# Redesigning a minibinder for a CARD domain-containing protein

Our target is a CARD domain-containing protein from Percomorphaceae.

Here is the target sequence: MSIFLCSFIRLQFIGRVSEPVLNKLLDKLLEKHIINDQEMESVRSQQSKADKAQEVIDTVRRKGSIASSLLIATLCEEDPCLFTELNLR

And here is our starting binder: PNFTPEEKEQIADQRLRVFRLHVREIKKNAGPEEAKRLMNEVLRSFVKGMKKISKDKKFIERFERKMRRAMQ

This is the structural model for those sequences.
């Protein structure tokens, strides 16, 4: 089981990520080819920050544990303080 | 934010624990060449994040060295 996608971490990400950080994450995920243009459009079509964050983490989770690892690493790069607050261990 | 030396060491320890999980997952799910590429990508991201926390070059060098050791 991937610790990166457990229900607790998912809930903390959705509740705590800021919209500016989420936008930076999306740009990086697309740049690194972790998500594609169609998946990016699906995220951007969501009405709220919480719904966008949910769509991002659920899309990445569906793509497997490598994609999940890359999302977490990208978060560490873009918002290391939030990453620390998530206490992924 | 300005972290104390103790807080920086705690953050580094947390990053190393998470990095070891990344290494395990990557090696389990990828062949040797792809695993090496992915582990280096994750390492680079963690180092970039740590550089936002501390400008102490010796601390960053020690942190990166511990991470490189963990991926082998």
């Amino acid at each position: 089981m991937s610790i990166f996608l457990c229900s607790f971490i998912r809930l903390q990400f959705i509740g705590r990520v800021s919209e500016p950080v989420l936008n930076k994450l999306l740009d990086k995920l697309l740049e690194k080819h972790i998500i594609n243009d169609q998946e990016m459009e699906s995220v951007r079509s969501q009405q709220s920050k919480a719904d966008k964050a949910q769509e991002v983490i659920d899309t990445v989770r569906r793509k497997g544990s490598i994609a999940s690892s890359l999302l977490i690493a990208t978060l560490c790069e873009e918002d290391p303080c939030l990453f620390t607050e998530l206490n992924l261990r | 934010p300005n972290f104390t030396p103790e807080e920086k060491e705690q953050i580094a320890d947390q990053r190393l624990r998470v990095f070891r999980l990344h290494v395990r997952e990557i090696k389990k799910n990828a062949g040797p060449e792809e695993a090496k590429r992915l582990m280096n990508e994750v390492l680079r991201s963690f180092v970039k994040g740590m550089k936002k926390i501390s400008k102490d070059k010796k601390f960053i060098e020690r942190f990166e060295r511990k991470m490189r050791r963990a991926m082998q």

Every structure and outcome we discuss is a computed prediction, untested by experiment.

## 1. V18L/E25L/E41G/F46W

We begin with four changes at once. On binder helix 1, Val18 rests against target Phe83 and Leu88, and Glu25 hydrogen-bonds to target Ser65. On helix 2, Glu41 touches target Leu70, and Phe46 covers target Ala73, Cys76 and Phe83.

This mutant is predicted to lower affinity sharply, so the starting design remains our running best. No reliable binding arrangement emerges, and we cannot single out a culprit.

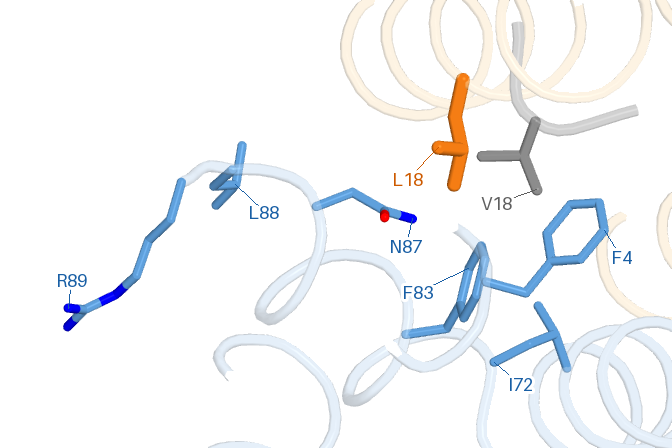
V18L near target Phe83 and Leu88, with the old side chain in gray, the new one in orange and target residues in blue. In every panel, a dashed line is a polar contact in that particular model; the discussion ignores those that don't recur across predictions.

## 2. H22P

Now take binder His22, in helix 1, which touches target Phe4, Ser69 and Ile72. Relative to the running best, H22P makes a far better predicted binder, and we carry it forward.

Proline keeps the contacts with target Phe4 and Ser69, while binder Ile11 reaches target Thr84 and binder Ser45 settles against target Glu77. Proline usually disrupts helices, but here its compactness, or a bend it introduces, may improve the fit.

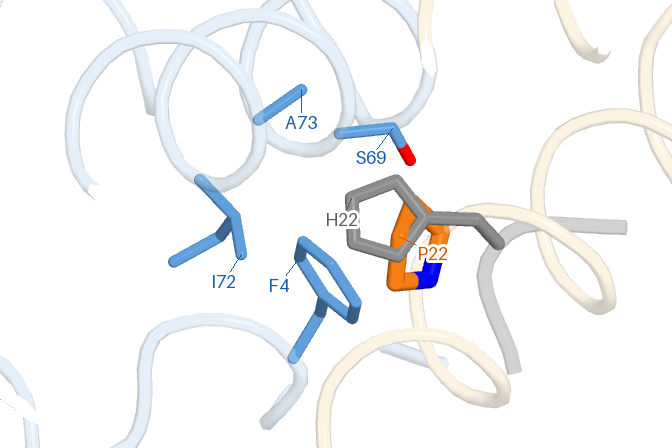
H22P beside target Phe4, Ser69, Ile72 and Ala73.

## 3. P22Y

Staying at this position, we replace the proline lying against target Phe4 and Ser69 with tyrosine. P22Y is predicted to underperform the running best by a wide margin, so proline stays.

The binder can no longer be placed with confidence. Since both histidine and tyrosine trail proline, we might infer that this spot has little room for an aromatic ring.

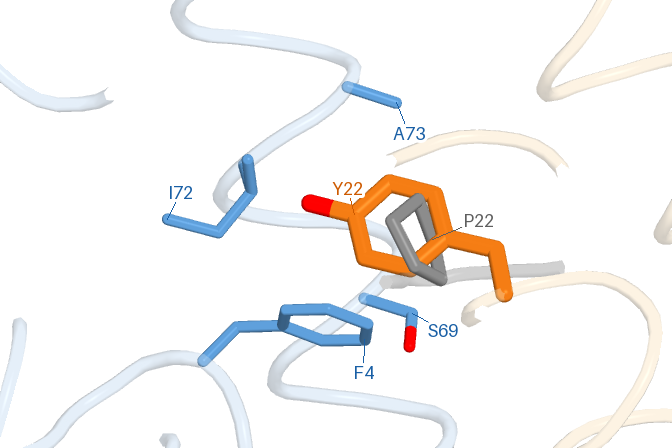
P22Y with target Phe4, Ser69, Ile72 and Ala73.

## 4. E41P

What about proline in helix 2, where binder Glu41 only grazes target Lys32? E41P makes the modelled interaction much weaker than in the running best, and we drop it.

Pro41 finds no lasting partner, and binder Leu21, Pro22 and Glu25 all lose target Phe4. Proline cannot donate a backbone hydrogen bond, so it may distort helix 2 and disturb how helix 1 sits.

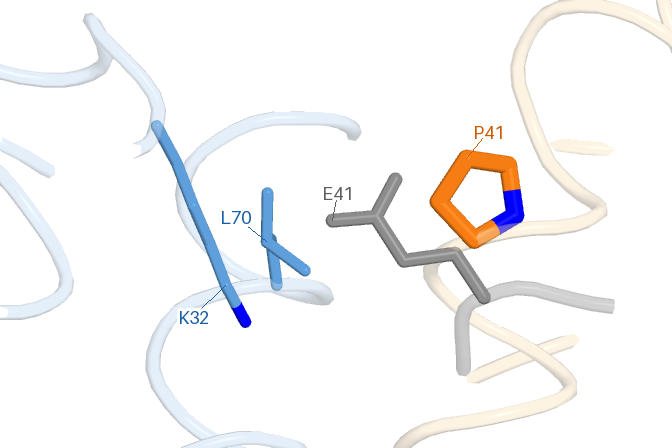
E41P near target Lys32 and Leu70.

## 5. L21V

Back on helix 1, we shorten binder Leu21, which leans on target Phe4. L21V is predicted to roughly preserve affinity, and we keep leucine.

Valine touches target Leu5 instead, while binder Pro22 and Glu25 come away from target Phe4. Trading one hydrophobic neighbor for another seems to cost little here.

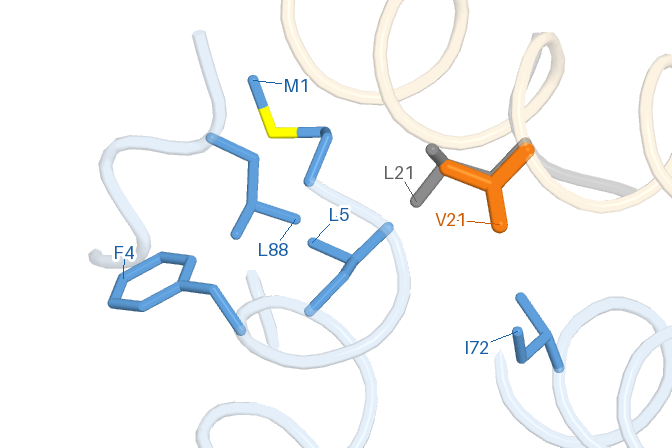
L21V among target Met1, Phe4, Leu5, Ile72 and Leu88.

## 6. F46L

Binder Phe46, in helix 2, currently lies across target Ala73 and Cys76. F46L gives a predicted binder about equivalent to the running best, which stays as it is.

Leucine holds only target Cys76, but binder Phe19 picks up target Ile72, Ala73 and Cys76. That second ring plausibly makes up for the one we removed.

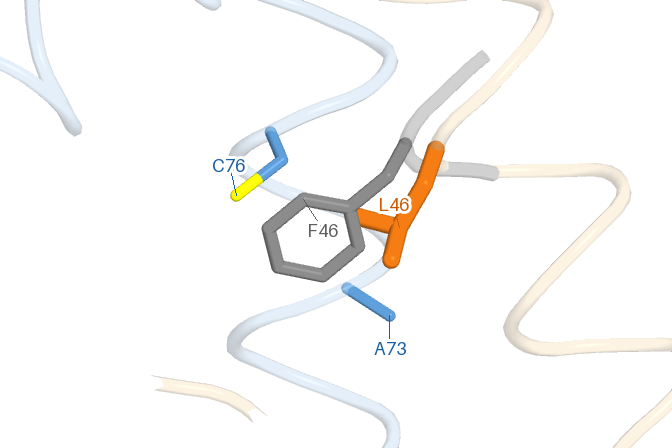
F46L beside target Ala73 and Cys76.

## 7. F63Y

Next we add a hydroxyl to binder Phe63, a helix 3 residue with no consistent target contact. F63Y is predicted to outperform the running best, and we adopt it.

Tyrosine also stays off the target. Elsewhere, binder Ile11 gains target Cys81, binder Phe19 gains target Ala73, and binder Arg15 moves its hydrogen bond from the backbone of target Pro80 to that of Cys76. The helices may settle differently, although the contacts offer no direct explanation.

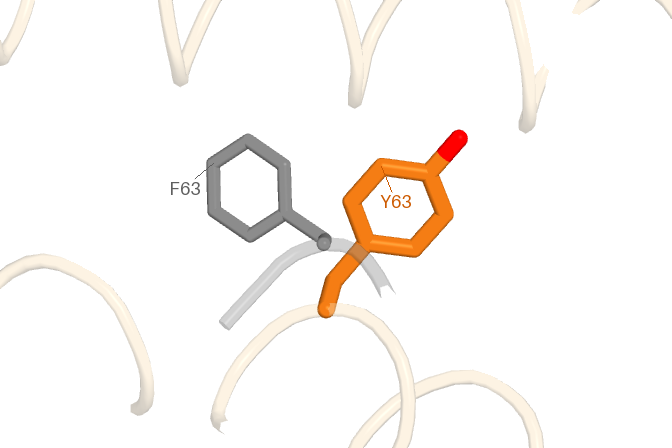
F63Y, with no target residue near enough to draw.

## 8. K52A

In helix 2, binder Lys52 hydrogen-bonds to the backbones of target Glu77 and Glu78, forms a salt bridge with the latter, and touches target Pro80. K52A makes the predicted interaction weaker than in the running best, so we retain lysine.

Alanine keeps none of these contacts, and the binder shifts, taking its Phe3 and Ile11 off target Cys81. The cost may come from that repositioning as much as from the missing lysine bonds.

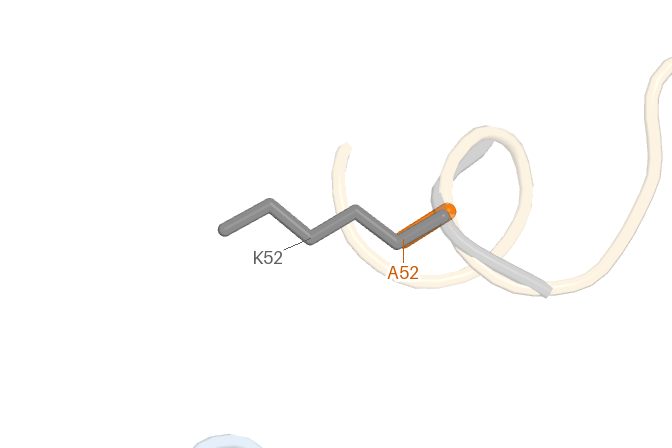
K52A, with the old binder overlaid on the new pose and no target residue near enough to draw.

## 9. E41I

We return to binder Glu41, at present without a regular partner on the target, and try isoleucine. This mutant comes out with about the same predicted affinity, and we do not adopt it.

Ile41 lies against target Lys32, while binder Ser45 loses its hydrogen bond to that lysine. Gain and loss may cancel, and isoleucine presumably spares the helix the strain of proline.

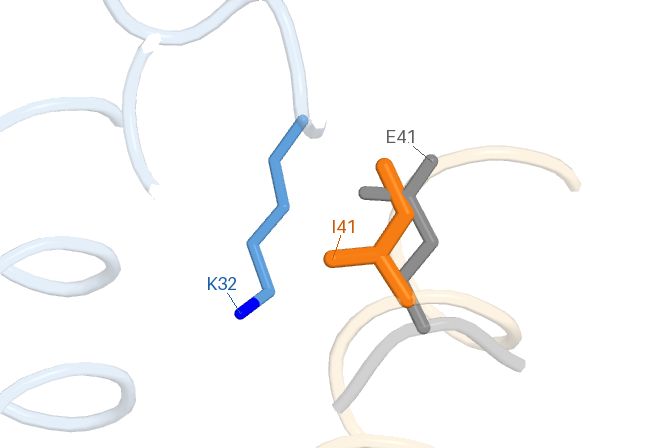
E41I next to target Lys32.

## 10. F3W

In the binder's opening loop, Phe3 touches target Cys81, and we enlarge its ring. Relative to the running best, F3W makes a poorer predicted binder, so phenylalanine stays.

Tryptophan touches the same cysteine, and the other contacts are unchanged, leaving this result unexplained.

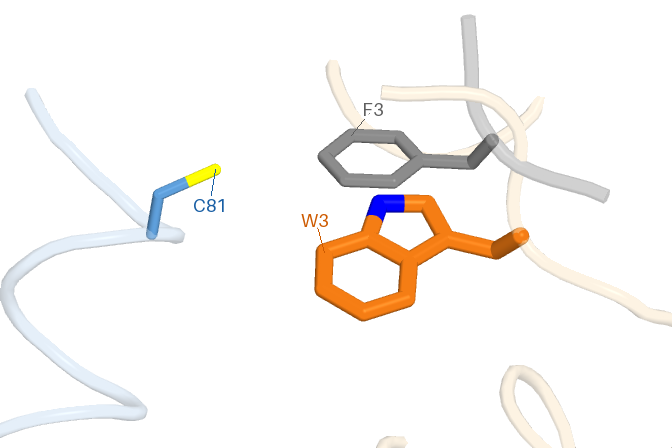
F3W next to target Cys81.

## 11. F19V

Binder Phe19 reaches from helix 1 to target Ala73 and Cys76. With valine in its place, the mutant is predicted to fall far behind the running best, and we discard it.

Val19 makes no sustained contact with the target. It is probably too short to span the gap, and its branching near the backbone is also less suited to a helix.

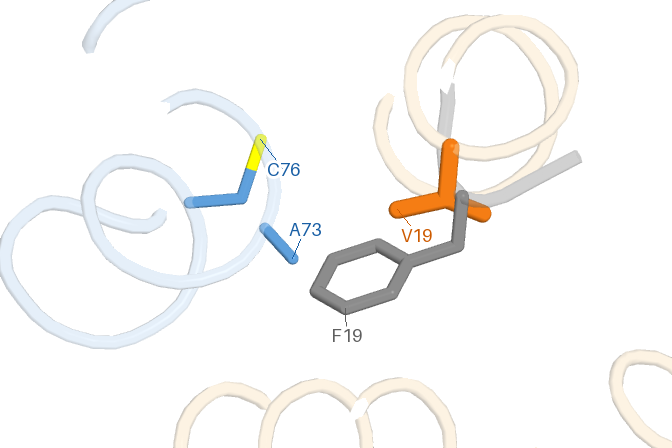
F19V with target Ala73 and Cys76.

## 12. Q14M/F19I/S45D/K52Q

Here we change both contacting helices. Binder Gln14 touches target Thr84, and binder Phe19 touches target Ala73 and Cys76. Binder Ser45 hydrogen-bonds to target Lys32 and Glu77, while binder Lys52 engages target Glu77, Glu78 and Pro80.

Together, the changes make the computed interaction much weaker, and we take none forward. The binder shifts: its Met14 meets target Pro80 and Phe83, but its Ile19 and Gln52 only skim the surface. Binder Asp45 forms salt bridges with target Lys28 and Lys32, yet sits close to the negative target Glu77. Repulsion and lost packing may both contribute, though we cannot separate them.

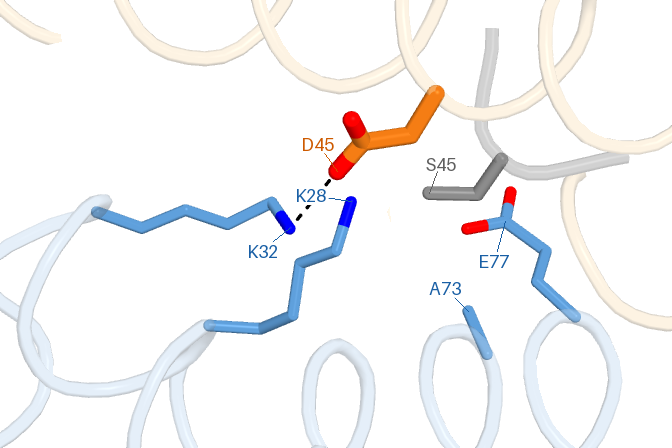
S45D among target Lys28, Lys32, Ala73 and Glu77.

## 13. R15M

Now consider binder Arg15, in helix 1, which hydrogen-bonds to the backbone of target Cys76 and touches target Pro80. R15M is predicted to enhance affinity, and it becomes part of the running best.

Methionine gives up the hydrogen bond and nestles against target Cys76, Pro80 and Phe83. This patch is largely nonpolar, so a flexible, uncharged side chain probably suits it. Notice that binder Phe19 loses target Ala73 and Cys76 here, which suggests that valine's earlier problem went beyond those contacts.

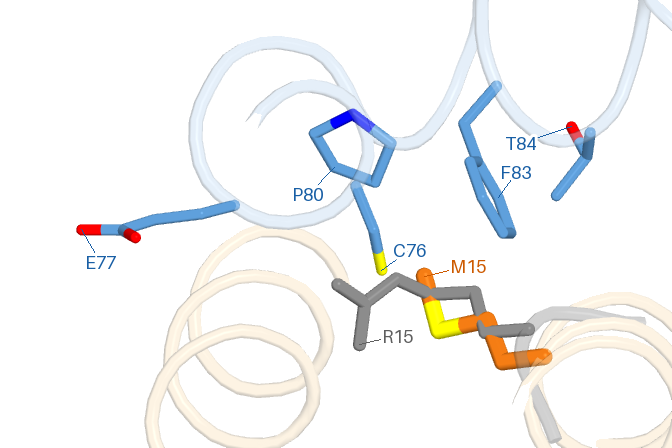
R15M among target Cys76, Pro80, Phe83 and Thr84.

## 14. K48Y

Binder Lys48, in helix 2, forms a salt bridge with target Glu77 but also lies near the positive target Lys28. K48Y gives a poorer predicted binder than the running best, and we leave it behind.

Tyrosine still touches target Glu77, without the pairing of charges. That attraction may be worth more than relief from the nearby positive charge.

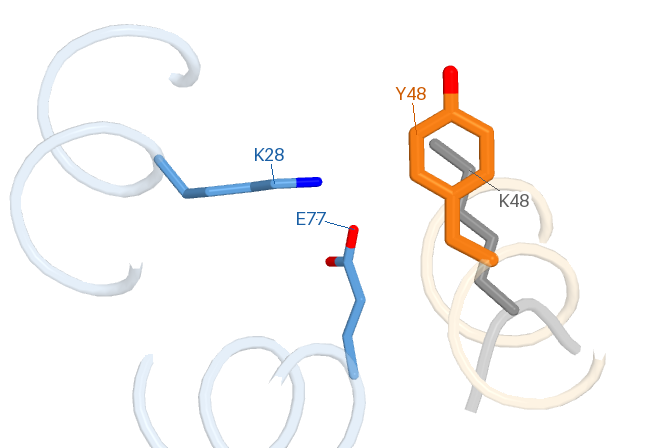
K48Y with target Lys28 and Glu77.

## 15. Q72N

At the binder's tail, Gln72 has no persistent contact with the target. Q72N is predicted to roughly match the running best, so we keep glutamine.

Asparagine is just as unengaged, which probably explains why this conservative change matters so little.

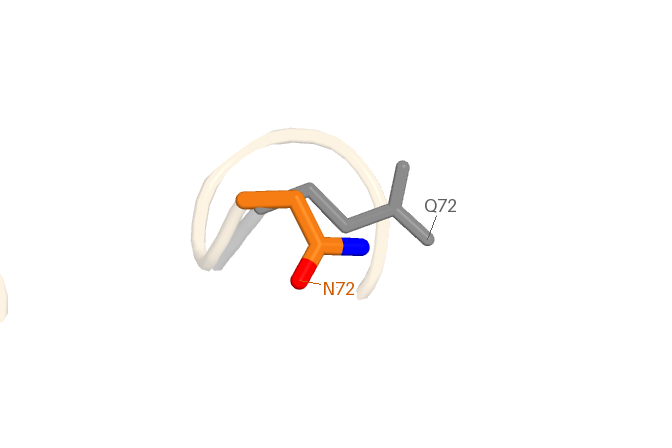
Q72N, with no target residue within drawing range.

## 16. A12G/E41I/F46Y/F59M

This mutant spans all three helices. Binder Ala12 and Phe59 have no regular target partners, binder Glu41 now forms a salt bridge with target Lys32, and binder Phe46 covers target Ala73, Cys76 and Phe83.

Relative to the running best, the set makes the predicted interaction stronger, and we keep all four changes. Ile41 rests on target Lys32, Tyr46 covers the same patch as before, and Gly12 and Met59 stay off the target. Binder Gln14 also gains target Phe83, and binder Ile26 gains target Ile66. The overall fit may improve, but no single change earns the credit; remember that E41I alone made little difference in an earlier design.

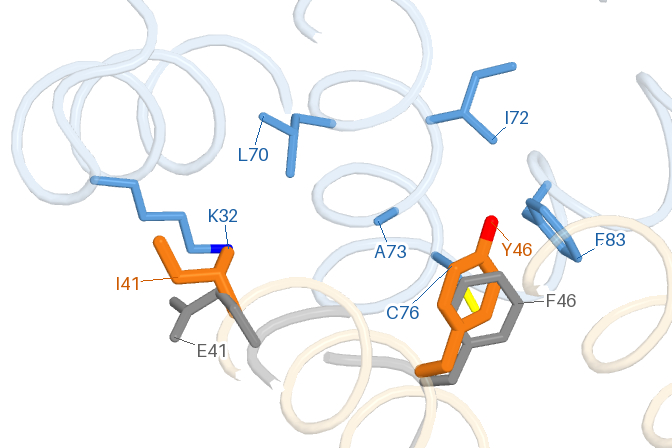
F46Y and E41I with target Lys32, Ala73, Cys76 and Phe83.

## 17. V18T/I26H/R37K/K48R

On binder helix 1, Val18 touches target Ile3 and Phe83, and Ile26 touches target Ile66. On helix 2, Arg37 hydrogen-bonds to the backbone of target Lys32, and Lys48 pairs with target Glu77.

This mutant is predicted to lower affinity greatly, and the running best stands. Thr18 moves to target Phe4 and Lys37 loses its hold, while His26 and Arg48 keep the old partners. Added polarity against hydrophobic surface and the lost hydrogen bond are both plausible causes, but neither is isolated.

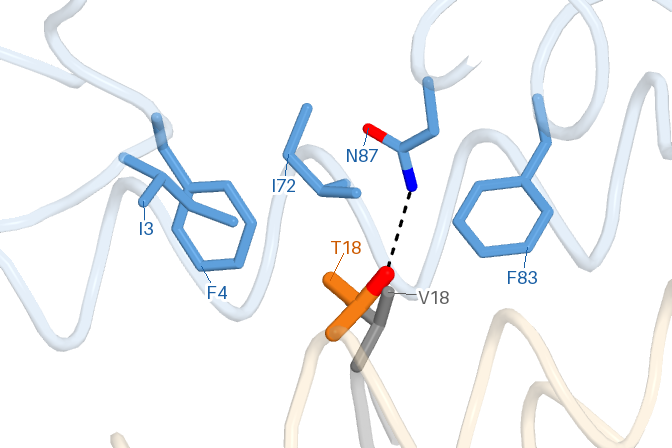
V18T near target Ile3, Phe4, Ile72 and Phe83.

## 18. K52G

We revisit binder Lys52, still engaging target Glu77, Glu78 and Pro80, and remove its side chain. K52G gives a predicted binder about equivalent to the running best, and lysine stays.

Glycine merely brushes target Pro80, while binder Leu21 gains target Phe4 and binder Glu25 settles against target Ser65. The lysine's bonds therefore seem dispensable in this design. Alanine's earlier loss may reflect the accompanying shift, or the different sequence around it.

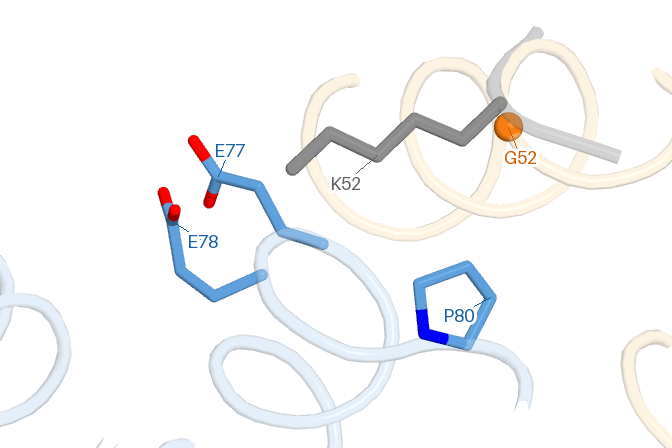
K52G near target Glu77, Glu78 and Pro80.

## What this target wants

Our best design overall is mutant 16, carrying A12G/R15M/H22P/E41I/F46Y/F59M/F63Y. It is predicted to bind far better than the start, with a confidently modelled interface.

Here is its sequence: PNFTPEEKEQIGDQMLRVFRLPVREIKKNAGPEEAKRLMNIVLRSYVKGMKKISKDKKMIERYERKMRRAMQ

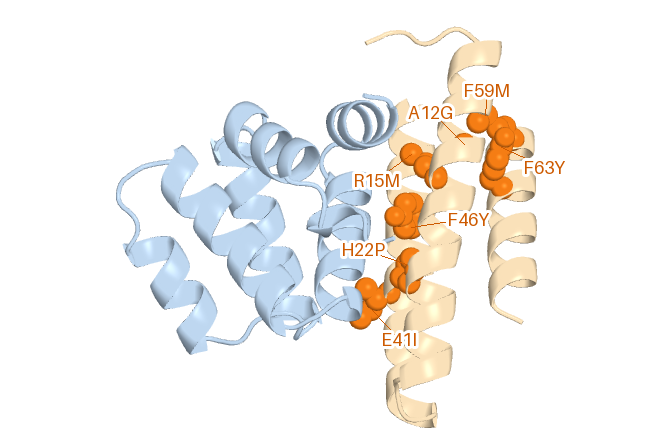
The final complex, with the target in pale blue, the binder in pale orange and side chains that differ from the start as orange spheres.

So what should you take away? The predictions favor two binder helices laying nonpolar side chains over target Ala73, Cys76, Pro80 and Phe83. On helix 1, they favor methionine over arginine at 15, compact proline at 22, and phenylalanine at 19, even though that ring ends up without a steady target contact. Binder Val18, Leu21 and Ile26 extend the hydrophobic face. On helix 2, position 46 accepts phenylalanine or leucine, and tyrosine in combination with other changes, while 41 accepts glutamate or isoleucine.

Around this center, the favored design keeps binder Ser45 hydrogen-bonded to target Lys32 and Glu77, and a positive residue at binder position 48 paired with that glutamate. Binder Lys52 appears more negotiable. The predictions also prefer phenylalanine to tryptophan at binder position 3 and, away from the interface, tyrosine at 63.

Finally, the predictions argue against giving the binder an aromatic ring at 22, valine at 19, proline at 41, tyrosine at 48 or alanine at 52. They also suggest caution with aspartate at 45, tryptophan at 46 and polar residues at 18 and 26, although we see those only alongside other changes.